# Side-chain replacements in a minibinder for an actinomycete NAD kinase

A lone tyrosine is the only aromatic residue in this site on NAD kinase from Actinomycetes, a surface of helices, strands and acidic loops. The structures and outcomes below all come from model prediction, and none from experiment.

Target sequence: MVFHHHYRQPAIVAAASVRGYLENAGITVVDRTSTEPIELIIVLGGDGTILEAANIAHRQGVPVIGVNLGHVGFLAEAEEEELGELCERVVRGEYQVERRMCIDVEVRHPDGSVQSEWAANDIAVLSTDKGHPALLAFGVDGEAVSEYGADGLIVSTPTGSTAYNFSVGGPVVWPDVQALVLSPLAAHGLFTRSLVLGPSSVLEIQVLPQQVQDCEVWADGRRILPAPLGSSIRVTKSTTDMQLARLVSLPFSARLVKKFGLPVEGWRGR

Starting binder: HRRIFVQQENEFSPEEIRAVMEAILESPEGQRELIDYYRRHGFDEMAREVEQNVGDPDYRRALIRMFVR

Predicted starting complex, target first:
């Protein structure tokens, strides 16, 4: 049977080519079932796939390097056309590690049990019923600040400021800034704005028991912790950064312009 | 000993990878397109090696083994 190449799965060819290059260079390629220490994760995919890999990389304390296979993203280091150079640089160990701040979340339940997660982009405290807002109180550094009837509260890193935070109207924050961004989701009856907190701040969110609506906490849109009525949710800057392997230095402003197609025609007579 | 994890957006079974790569390597057209892919994506040494050797069925089988493990 003869296949026509136009029906190719380019992702398969890319993956096979990377594996073949690394194995030929004497590097063992492993998958997620391996328990052996690794030095790096190469991601063939967009920002979502990079965040999935970041969870594995976080536990192993290793960097991630992403290759964009046709989708513009903020976390990818290389385009597919540069795949061979990426492999060569990785084999030679010729890359720099950029550190991105992460956040930790701890949920203390009414029964006293505690669950924890981390996030590279954000955590979202969400009502479990879309038609019924939760009553959420929050405080900073042990001092009460406000309470909302809201569909949720988003706590973002600078890296995550272009993700969920962006879609709910929060500010874009350059990744080299150290901050937490608190953005309400559909808050009711109050004048509400996003708050930008220092990296040493302790943010606490309470799911007030005077309402009937339980919440849950979504870390990077993937890892879910229950947060029933009466739960206390603590968010802080993590002591562990996400590590991104970088081959070239590209300013974040250039990535932002590219991602959103921003008009720049008048800048400096361009 | 160096180990690297390669994370893919879509997980492909070794059987799927083998089937696609075998189909590509079965025909001269597929072989040429693979060589051109390597040149376009910065795999110049692999492109030269494949161009020199892909006519040999034993080489094609060895290459497939390398792609799937």
């Amino acid at each position: 049977m003869v296949f026509h190449h136009h029906y190719r799965q380019p992702a398969i060819v890319a993956a096979a080519s990377v594996r073949g290059y690394l194995e030929n260079a004497g590097i063992t390629v492993v998958d997620r079932t391996s328990t052996e220490p690794i030095e790096l994760i190469i991601v063939l995919g967009g920002d979502g796939t990079i965040l999935e890999a970041a969870n594995i990389a976080h536990r192993q304390g290793v960097p991630v390097i992403g290759v964009n296979l046709g989708h513009v993203g903020f976390l990818a280091e290389a385009e597919e056309e540069e795949l061979g150079e990426l492999c060569e640089r990785v084999v030679r160990g010729e890359y720099q590690v950029e550190r991105r701040m992460c956040i930790d979340v701890e949920v203390r339940h009414p029964d006293g049990s505690v669950q924890s997660e981390w996030a590279a982009n954000d955590i979202a405290v969400l009502s479990t019923d879309k038609g019924h807002p939760a009553l959420l109180a929050f405080g900073v550094d042990g001092e009460a600040v406000s309470e909302y009837g809201a569909d949720g509260l988003i706590v973002s890193t600078p890296t995550g400021s272009t993700a969920y935070n962006f879609s709910v109207g929060g500010p874009v924050v350059w990744p080299d800034v150290q901050a937490l961004v608190l953005s309400p989701l559909a808050a009711h009856g109050l004048f509400t704005r996003s708050l930008v907190l220092g990296p040493s701040s302790v943010l606490e969110i309470q799911v007030l028991p005077q309402q009937v609506q339980d919440c849950e906490v979504w870390a990077d849109g993937r890892r879910i912790l229950p947060a029933p009525l009466g739960s206390s949710i603590r968010v802080t800057k993590s002591t562990t950064d996400m590590q991104l392997a970088r081959l070239v230095s590209l300013p974040f402003s250039a990535r932002l312009v590219k991602k959103f197609g921003l008009p720049v025609e008048g800048w400096r007579g361009r | 000993h160096r180990r690297i994890f390669v994370q893919q957006e879509n997980e492909f079974s070794p059987e799927e990878i083998r089937a696609v790569m075998e189909a590509i390597l079965e025909s001269p057209e597929g072989q040429r397109e693979l060589i051109d892919y390597y040149r376009r994506h910065g795999f110049d040494e692999m492109a030269r090696e494949v161009e020199q050797n892909v006519g040999d069925p034993d080489y094609r089988r060895a290459l497939i083994r390398m792609f799937v493990r």

The 69-residue binder pairs its N-terminal strand with the target's strands and lays its helices against the target helix bearing Tyr21. Each round makes replacements in the binder and is compared with the parent sequence, the best design so far.

## Round 1: Glu33 to Asn

Glu33, in the binder's second helix, has no steady target contact. Replacing it with Asn leaves predicted binding about the same. Asn33 is equally detached, which probably explains why losing the charge matters little. The parent sequence stays.

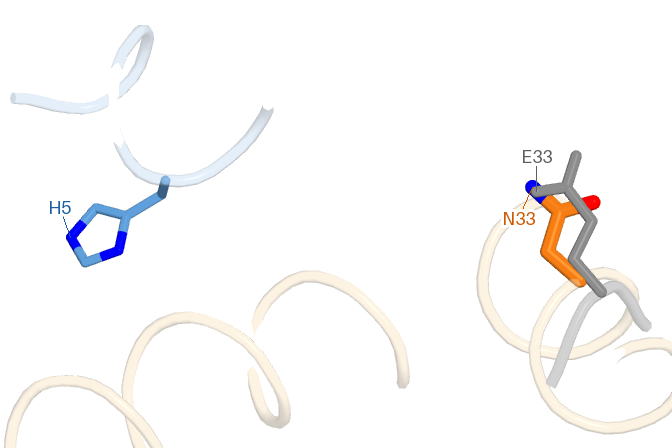
Glu33 to Asn near target His5, with the old side chain gray, the new one orange and target residues blue. Throughout, dashed lines are the polar contacts of just the one model drawn; a bond that most other predictions lack is treated as absent in the text.

## Round 2: Tyr38 to His and Phe43 to Leu

Tyr38, in the second helix, rests on target Ser17, while Phe43, in the following loop, nestles among target Ser17, Tyr21, Leu83, Gly84 and Cys87. The pair underperforms in silico and is dropped. His38 hydrogen-bonds to Ser17, but Leu43 no longer reaches Ser17 or Cys87. Leucine may underfill this largely hydrophobic pocket, though the two effects cannot be separated.

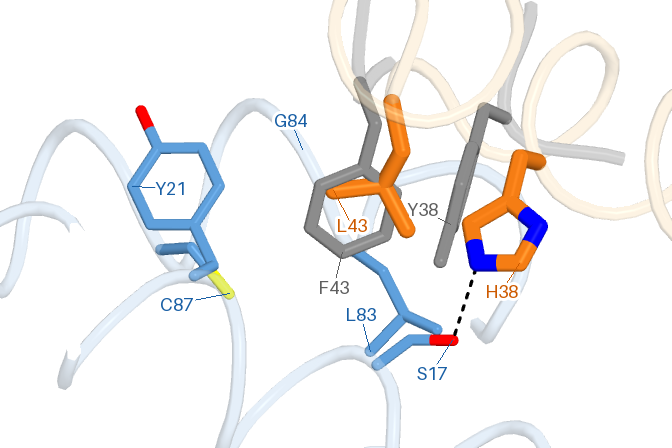
Tyr38 to His and Phe43 to Leu, with target Ser17, Tyr21, Leu83, Gly84 and Cys87.

## Round 3: Glu9 to Lys and Gly30 to Ala

Glu9, in the loop after the binder's strand, makes a backbone hydrogen bond with target Leu44; Gly30, in the second helix, has no lasting contact. Together the replacements are predicted to impair binding, so neither is kept. Lys9 only grazes target Leu44 and Thr49, and Ala30 stays clear. The lost backbone bond is a plausible cause.

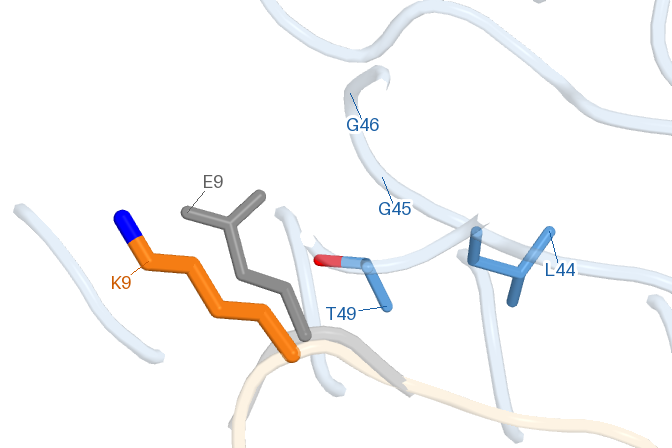
Glu9 to Lys, with target Leu44, Gly45, Gly46 and Thr49.

## Round 4: Glu29 to Gln and Glu33 to Leu

Neither of these second-helix glutamates holds a steady contact with the target. The variant underperforms the parent sequence in silico and is set aside. Gln29 brushes target Met1, and Leu33 lies against target Phe3. These added contacts do not explain the decline.

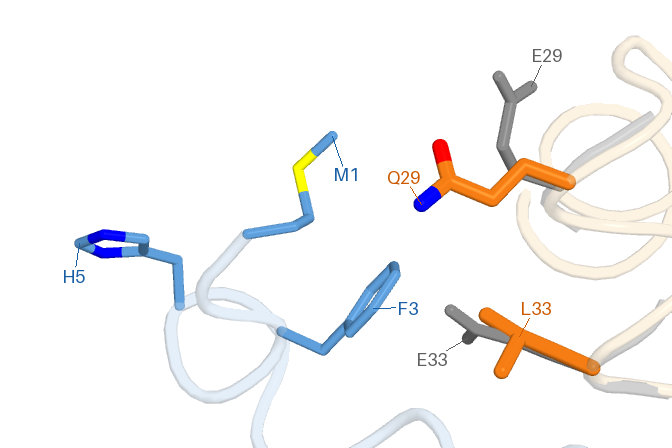
Glu29 to Gln and Glu33 to Leu, with target Met1, Phe3 and His5.

## Round 5: Ile4 to Pro

Ile4, in the strand, contacts target Leu22, Ile27, Glu39, Leu40 and Ile42, and pairs its backbone with Thr28 and Val30. With proline, predicted binding is essentially unchanged, and the parent sequence stands.

The pose shifts, however. Pro4, which lacks an amide hydrogen, keeps only the bond to Thr28, and binder Arg2 loses its salt bridge to target Glu39. New contacts from binder Phe5 to target Thr28, Glu36 and Ile38 may compensate.

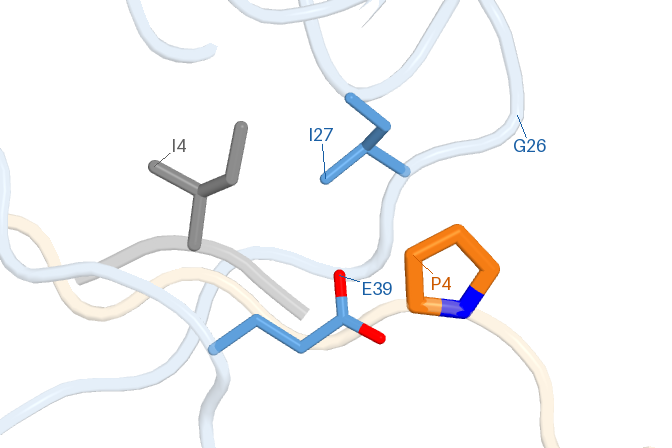
Ile4 to Pro, with the old binder laid onto the new pose, beside target Gly26, Ile27 and Glu39.

## Round 6: Phe67 to Ala

Phe67, in the fourth helix, leans on target Ala16. The alanine variant outperforms in silico and becomes the parent sequence. Ala67 scarcely reaches target Ala16 and Arg19; binder Met46 gains target Ser17, while binder Met21 loses target Val13 and Ala16. Removing the ring may let the helices settle differently, but the contacts offer no clear explanation.

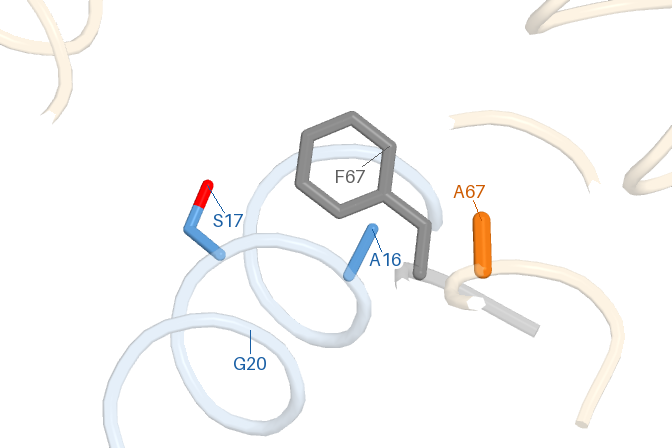
Phe67 to Ala, with target Ala16, Ser17 and Gly20.

## Round 7: Phe43 to Lys

Phe43 occupies the pocket formed by target Ser17, Tyr21, Leu83, Gly84 and Cys87. Lysine here is predicted to impair binding severely and is rejected. The binder can no longer be placed with confidence. Trading an aromatic ring for a charge in hydrophobic surroundings probably removes an anchor.

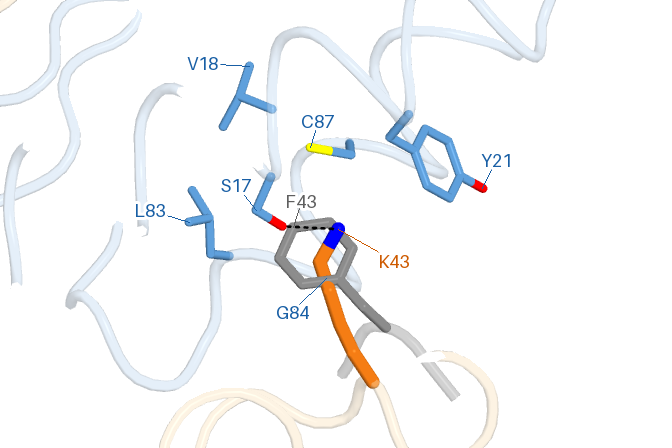
Phe43 to Lys, with target Ser17, Val18, Tyr21, Leu83, Gly84 and Cys87.

## Round 8: Glu9 to Lys and Arg69 to Ile

Glu9 bonds to the backbone of target Leu44, and the C-terminal Arg69 only skims target Arg19 and Glu23. In silico this combination underperforms, leaving the parent sequence in place. Ile69 makes a backbone hydrogen bond to Arg19, but Lys9 again loses the Leu44 bond. The recurrence casts suspicion on Lys9 without isolating it.

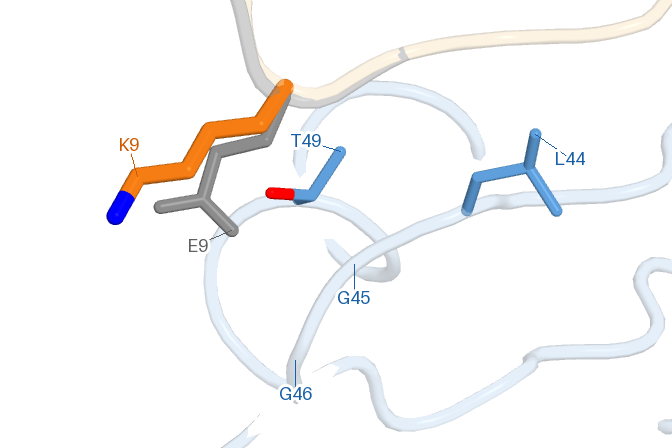
Glu9 to Lys, shown against target Leu44, Gly45, Gly46 and Thr49.

## Round 9: Arg3 to Lys

Arg3, in the strand, lies across target Val30, Glu36 and Ile38 and hydrogen-bonds to the backbones of Pro37 and Glu39. Lysine makes no appreciable difference in silico and is not adopted. It keeps the packing and strand pairing, and trades the Pro37 bond for a salt bridge to Glu36, apparently an even exchange.

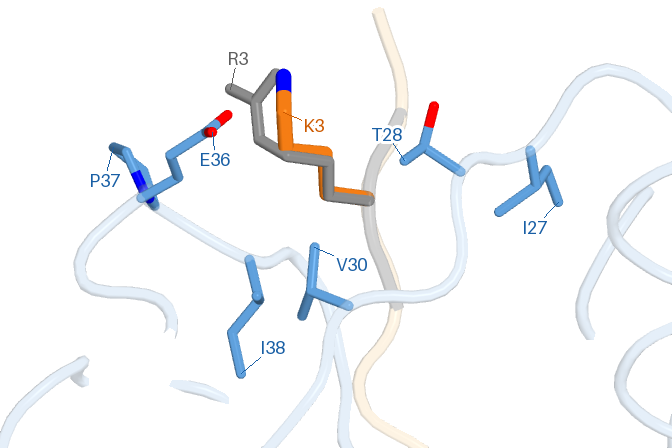
Arg3 to Lys, with target Ile27, Thr28, Val30, Glu36, Pro37 and Ile38.

## Round 10: Val6 to Ala

From the strand, Val6 points toward target Val18, Val29 and Leu44. Shortening it to alanine is predicted to impair binding, and the parent sequence is retained. Ala6 gains a backbone bond with target Val30 but gives up the side-chain packing, probably leaving a hydrophobic space unfilled.

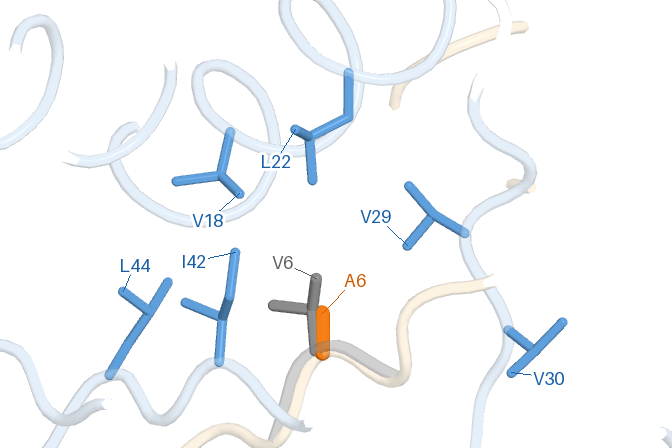
Val6 to Ala, with target Val18, Leu22, Val29, Val30, Ile42 and Leu44.

## Round 11: Val6 to Leu

The same valine, touching target Val18, Val29 and Leu44, now becomes leucine. This is predicted to improve binding and gives a new parent sequence. Leu6 contacts target Ala15, Val29, Ile42 and Leu44 and bonds to the Val30 backbone. Since Ala6 also makes that bond, fuller hydrophobic packing is the likelier source of the gain.

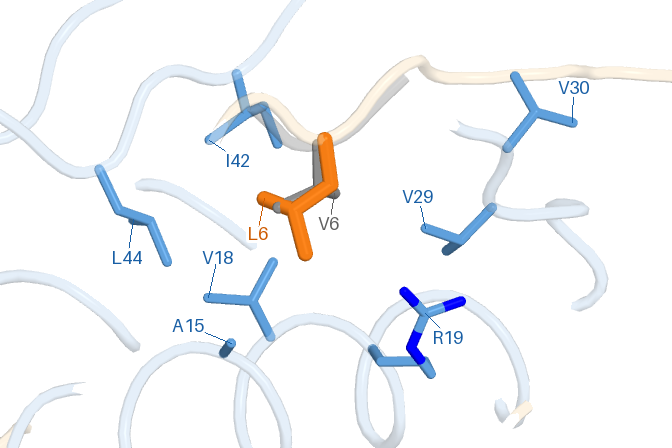
Val6 to Leu, with target Ala15, Val18, Arg19, Val29, Val30, Ile42 and Leu44.

## Round 12: Ile4 to Arg and Glu9 to Lys

Ile4 sits among target Leu22, Ile27, Glu39, Leu40 and Ile42, while Glu9 bonds to Leu44 and touches Thr49. The resulting design underperforms in silico and is discarded.

The strand slips by one residue: Arg4 takes over the contacts of binder Arg3, which inherits several from Arg2. Lys9 touches target Ala15 and lacks the Leu44 bond. The slip may keep arginine out of a hydrophobic slot, but Lys9 could account for the decline.

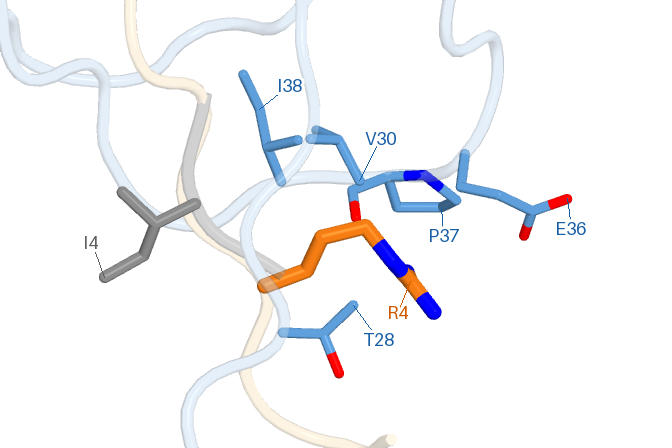
Ile4 to Arg, with the old binder laid onto the new pose, beside target Thr28, Val30, Glu36, Pro37 and Ile38.

## Round 13: Phe12 to Leu

Phe12, in the loop before the first helix, covers target Arg8, Ala11 and Ile12. Leucine underperforms by a wide margin in silico and is not kept. It reaches only Ile12, while binder Glu16 loses its salt bridge to Arg8 and binder Ile17 loses Ile12. The broad ring appears to hold this whole corner of the interface together.

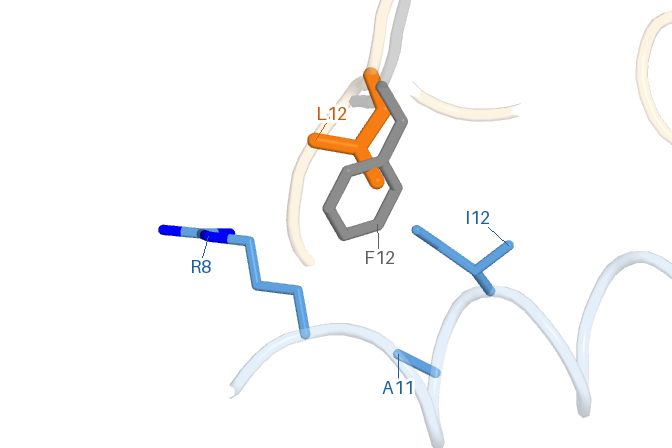
Phe12 to Leu, with target Arg8, Ala11 and Ile12.

## Round 14: His41 to Lys

His41, in the second helix, lies against target Glu80 and Glu81 and bonds to the Gly84 backbone. Predicted binding holds level with lysine, so the parent sequence remains. Lys41 keeps the backbone bond and forms salt bridges with both glutamates. Such ion pairs may yield little because they compete with water.

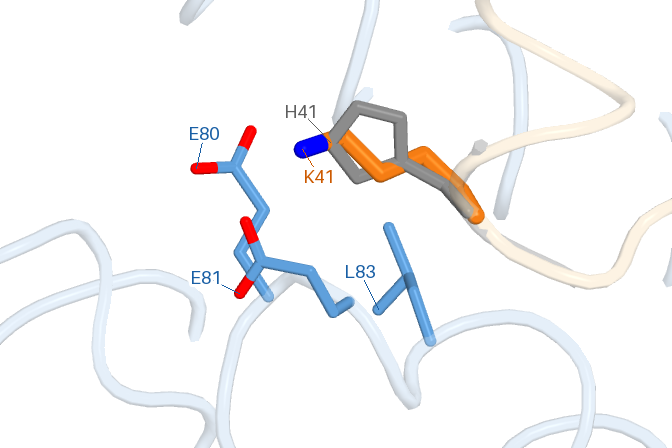
His41 to Lys, with target Glu80, Glu81 and Leu83.

## Round 15: Phe5 to Lys and Met66 to Gln

Phe5, in the strand, contacts target Val30, Asp31, Arg32, Ile38, Ile41 and Ile56; Met66, in the fourth helix, touches target Gly20 and Glu23. The pair outperforms in silico, and both enter the parent sequence.

Lys5 keeps the strand pairing with target Leu40 and Ile42 and all the packing except Ile56, adding hydrogen bonds to the Arg32 and Ser34 backbones. Gln66 hydrogen-bonds to target Asn24. Both plausibly suit these polar margins, but neither can be credited alone.

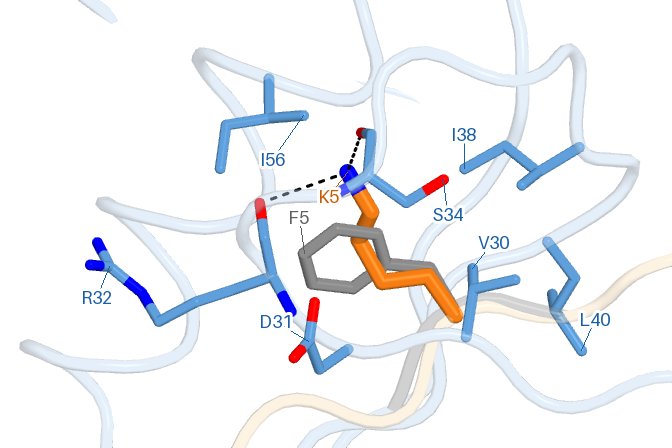
Phe5 to Lys, with target Val30, Asp31, Arg32, Ser34, Ile38, Leu40 and Ile56.

## Round 16: Arg3 to Glu and Val20 to Pro

Arg3 spans target Thr28, Val30, Glu36 and Ile38, and Val20, in the first helix, meets target Gln9 and Ile12. These replacements are predicted to impair binding and go no further. Glu3 brings a like charge close to Glu36, while Pro20 and binder Ile17 both lose Ile12. Repulsion, a proline-distorted helix or both could be responsible.

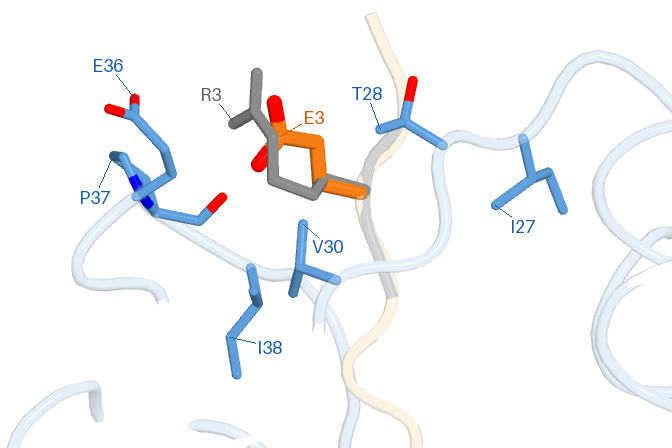
Arg3 to Glu, with target Ile27, Thr28, Val30, Glu36, Pro37 and Ile38.

## Round 17: Arg3 to Met

Arg3 rests on target Thr28, Val30, Glu36 and Ile38 and bonds to the Pro37 backbone. Methionine performs on a par in silico, so arginine stays. Met3 loses that bond but preserves the packing and the pairing with target Glu39, suggesting that a long side chain matters more here than positive charge.

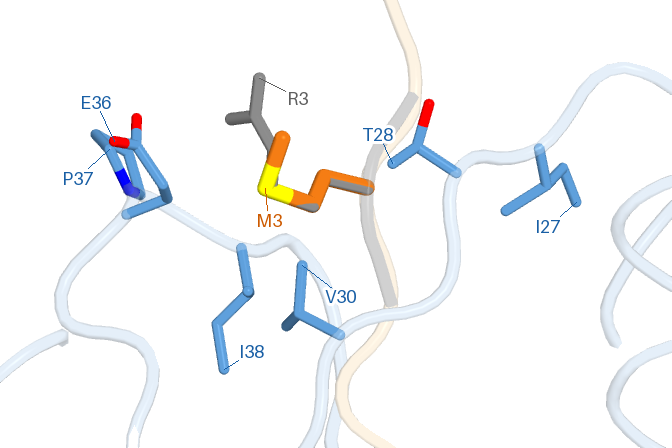
Arg3 to Met, with target Ile27, Thr28, Val30, Glu36, Pro37 and Ile38.

## The final design and what the target wants

The best design carries Phe67 to Ala, Val6 to Leu, Phe5 to Lys and Met66 to Gln. It far outperforms the starting binder in silico, with a confidently predicted interface.

Final binder: HRRIKLQQENEFSPEEIRAVMEAILESPEGQRELIDYYRRHGFDEMAREVEQNVGDPDYRRALIRQAVR

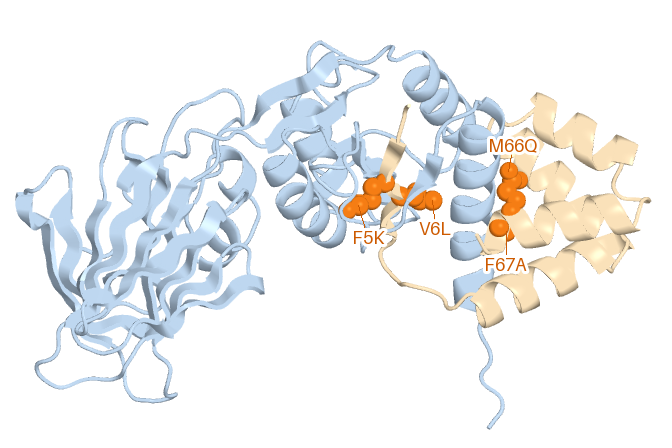
The final complex, with the target pale blue, the binder pale orange and side chains that differ from the start as orange spheres.

The predictions favor a binder strand paired with target Thr28 and Val30 on one side and Glu39, Leu40, Ile42 and Leu44 on the other, flanked by aromatic anchors. Binder Phe12 covers target Arg8, Ala11 and Ile12, and binder Phe43 fills the pocket beside target Tyr21. Leucine at 12 and lysine at 43 are the replacements most clearly to avoid.

Along the binder's strand, position 6 prefers leucine to valine, and valine to alanine. Position 3 accepts the long chains of arginine, lysine or methionine, and Ile4 preserves the pose. In the fourth helix, a small residue is favored at 67. Lys5 and Gln66, both hydrogen-bonding to the target, are favored as a pair.

Lys9, Glu3 and Pro20 warrant caution, although each appears only alongside another replacement. Extra salt bridges from binder positions 3 and 41 bring no predicted gain, so the predictions favor keeping the anchors and backbone pairing and filling the hydrophobic space beneath the strand.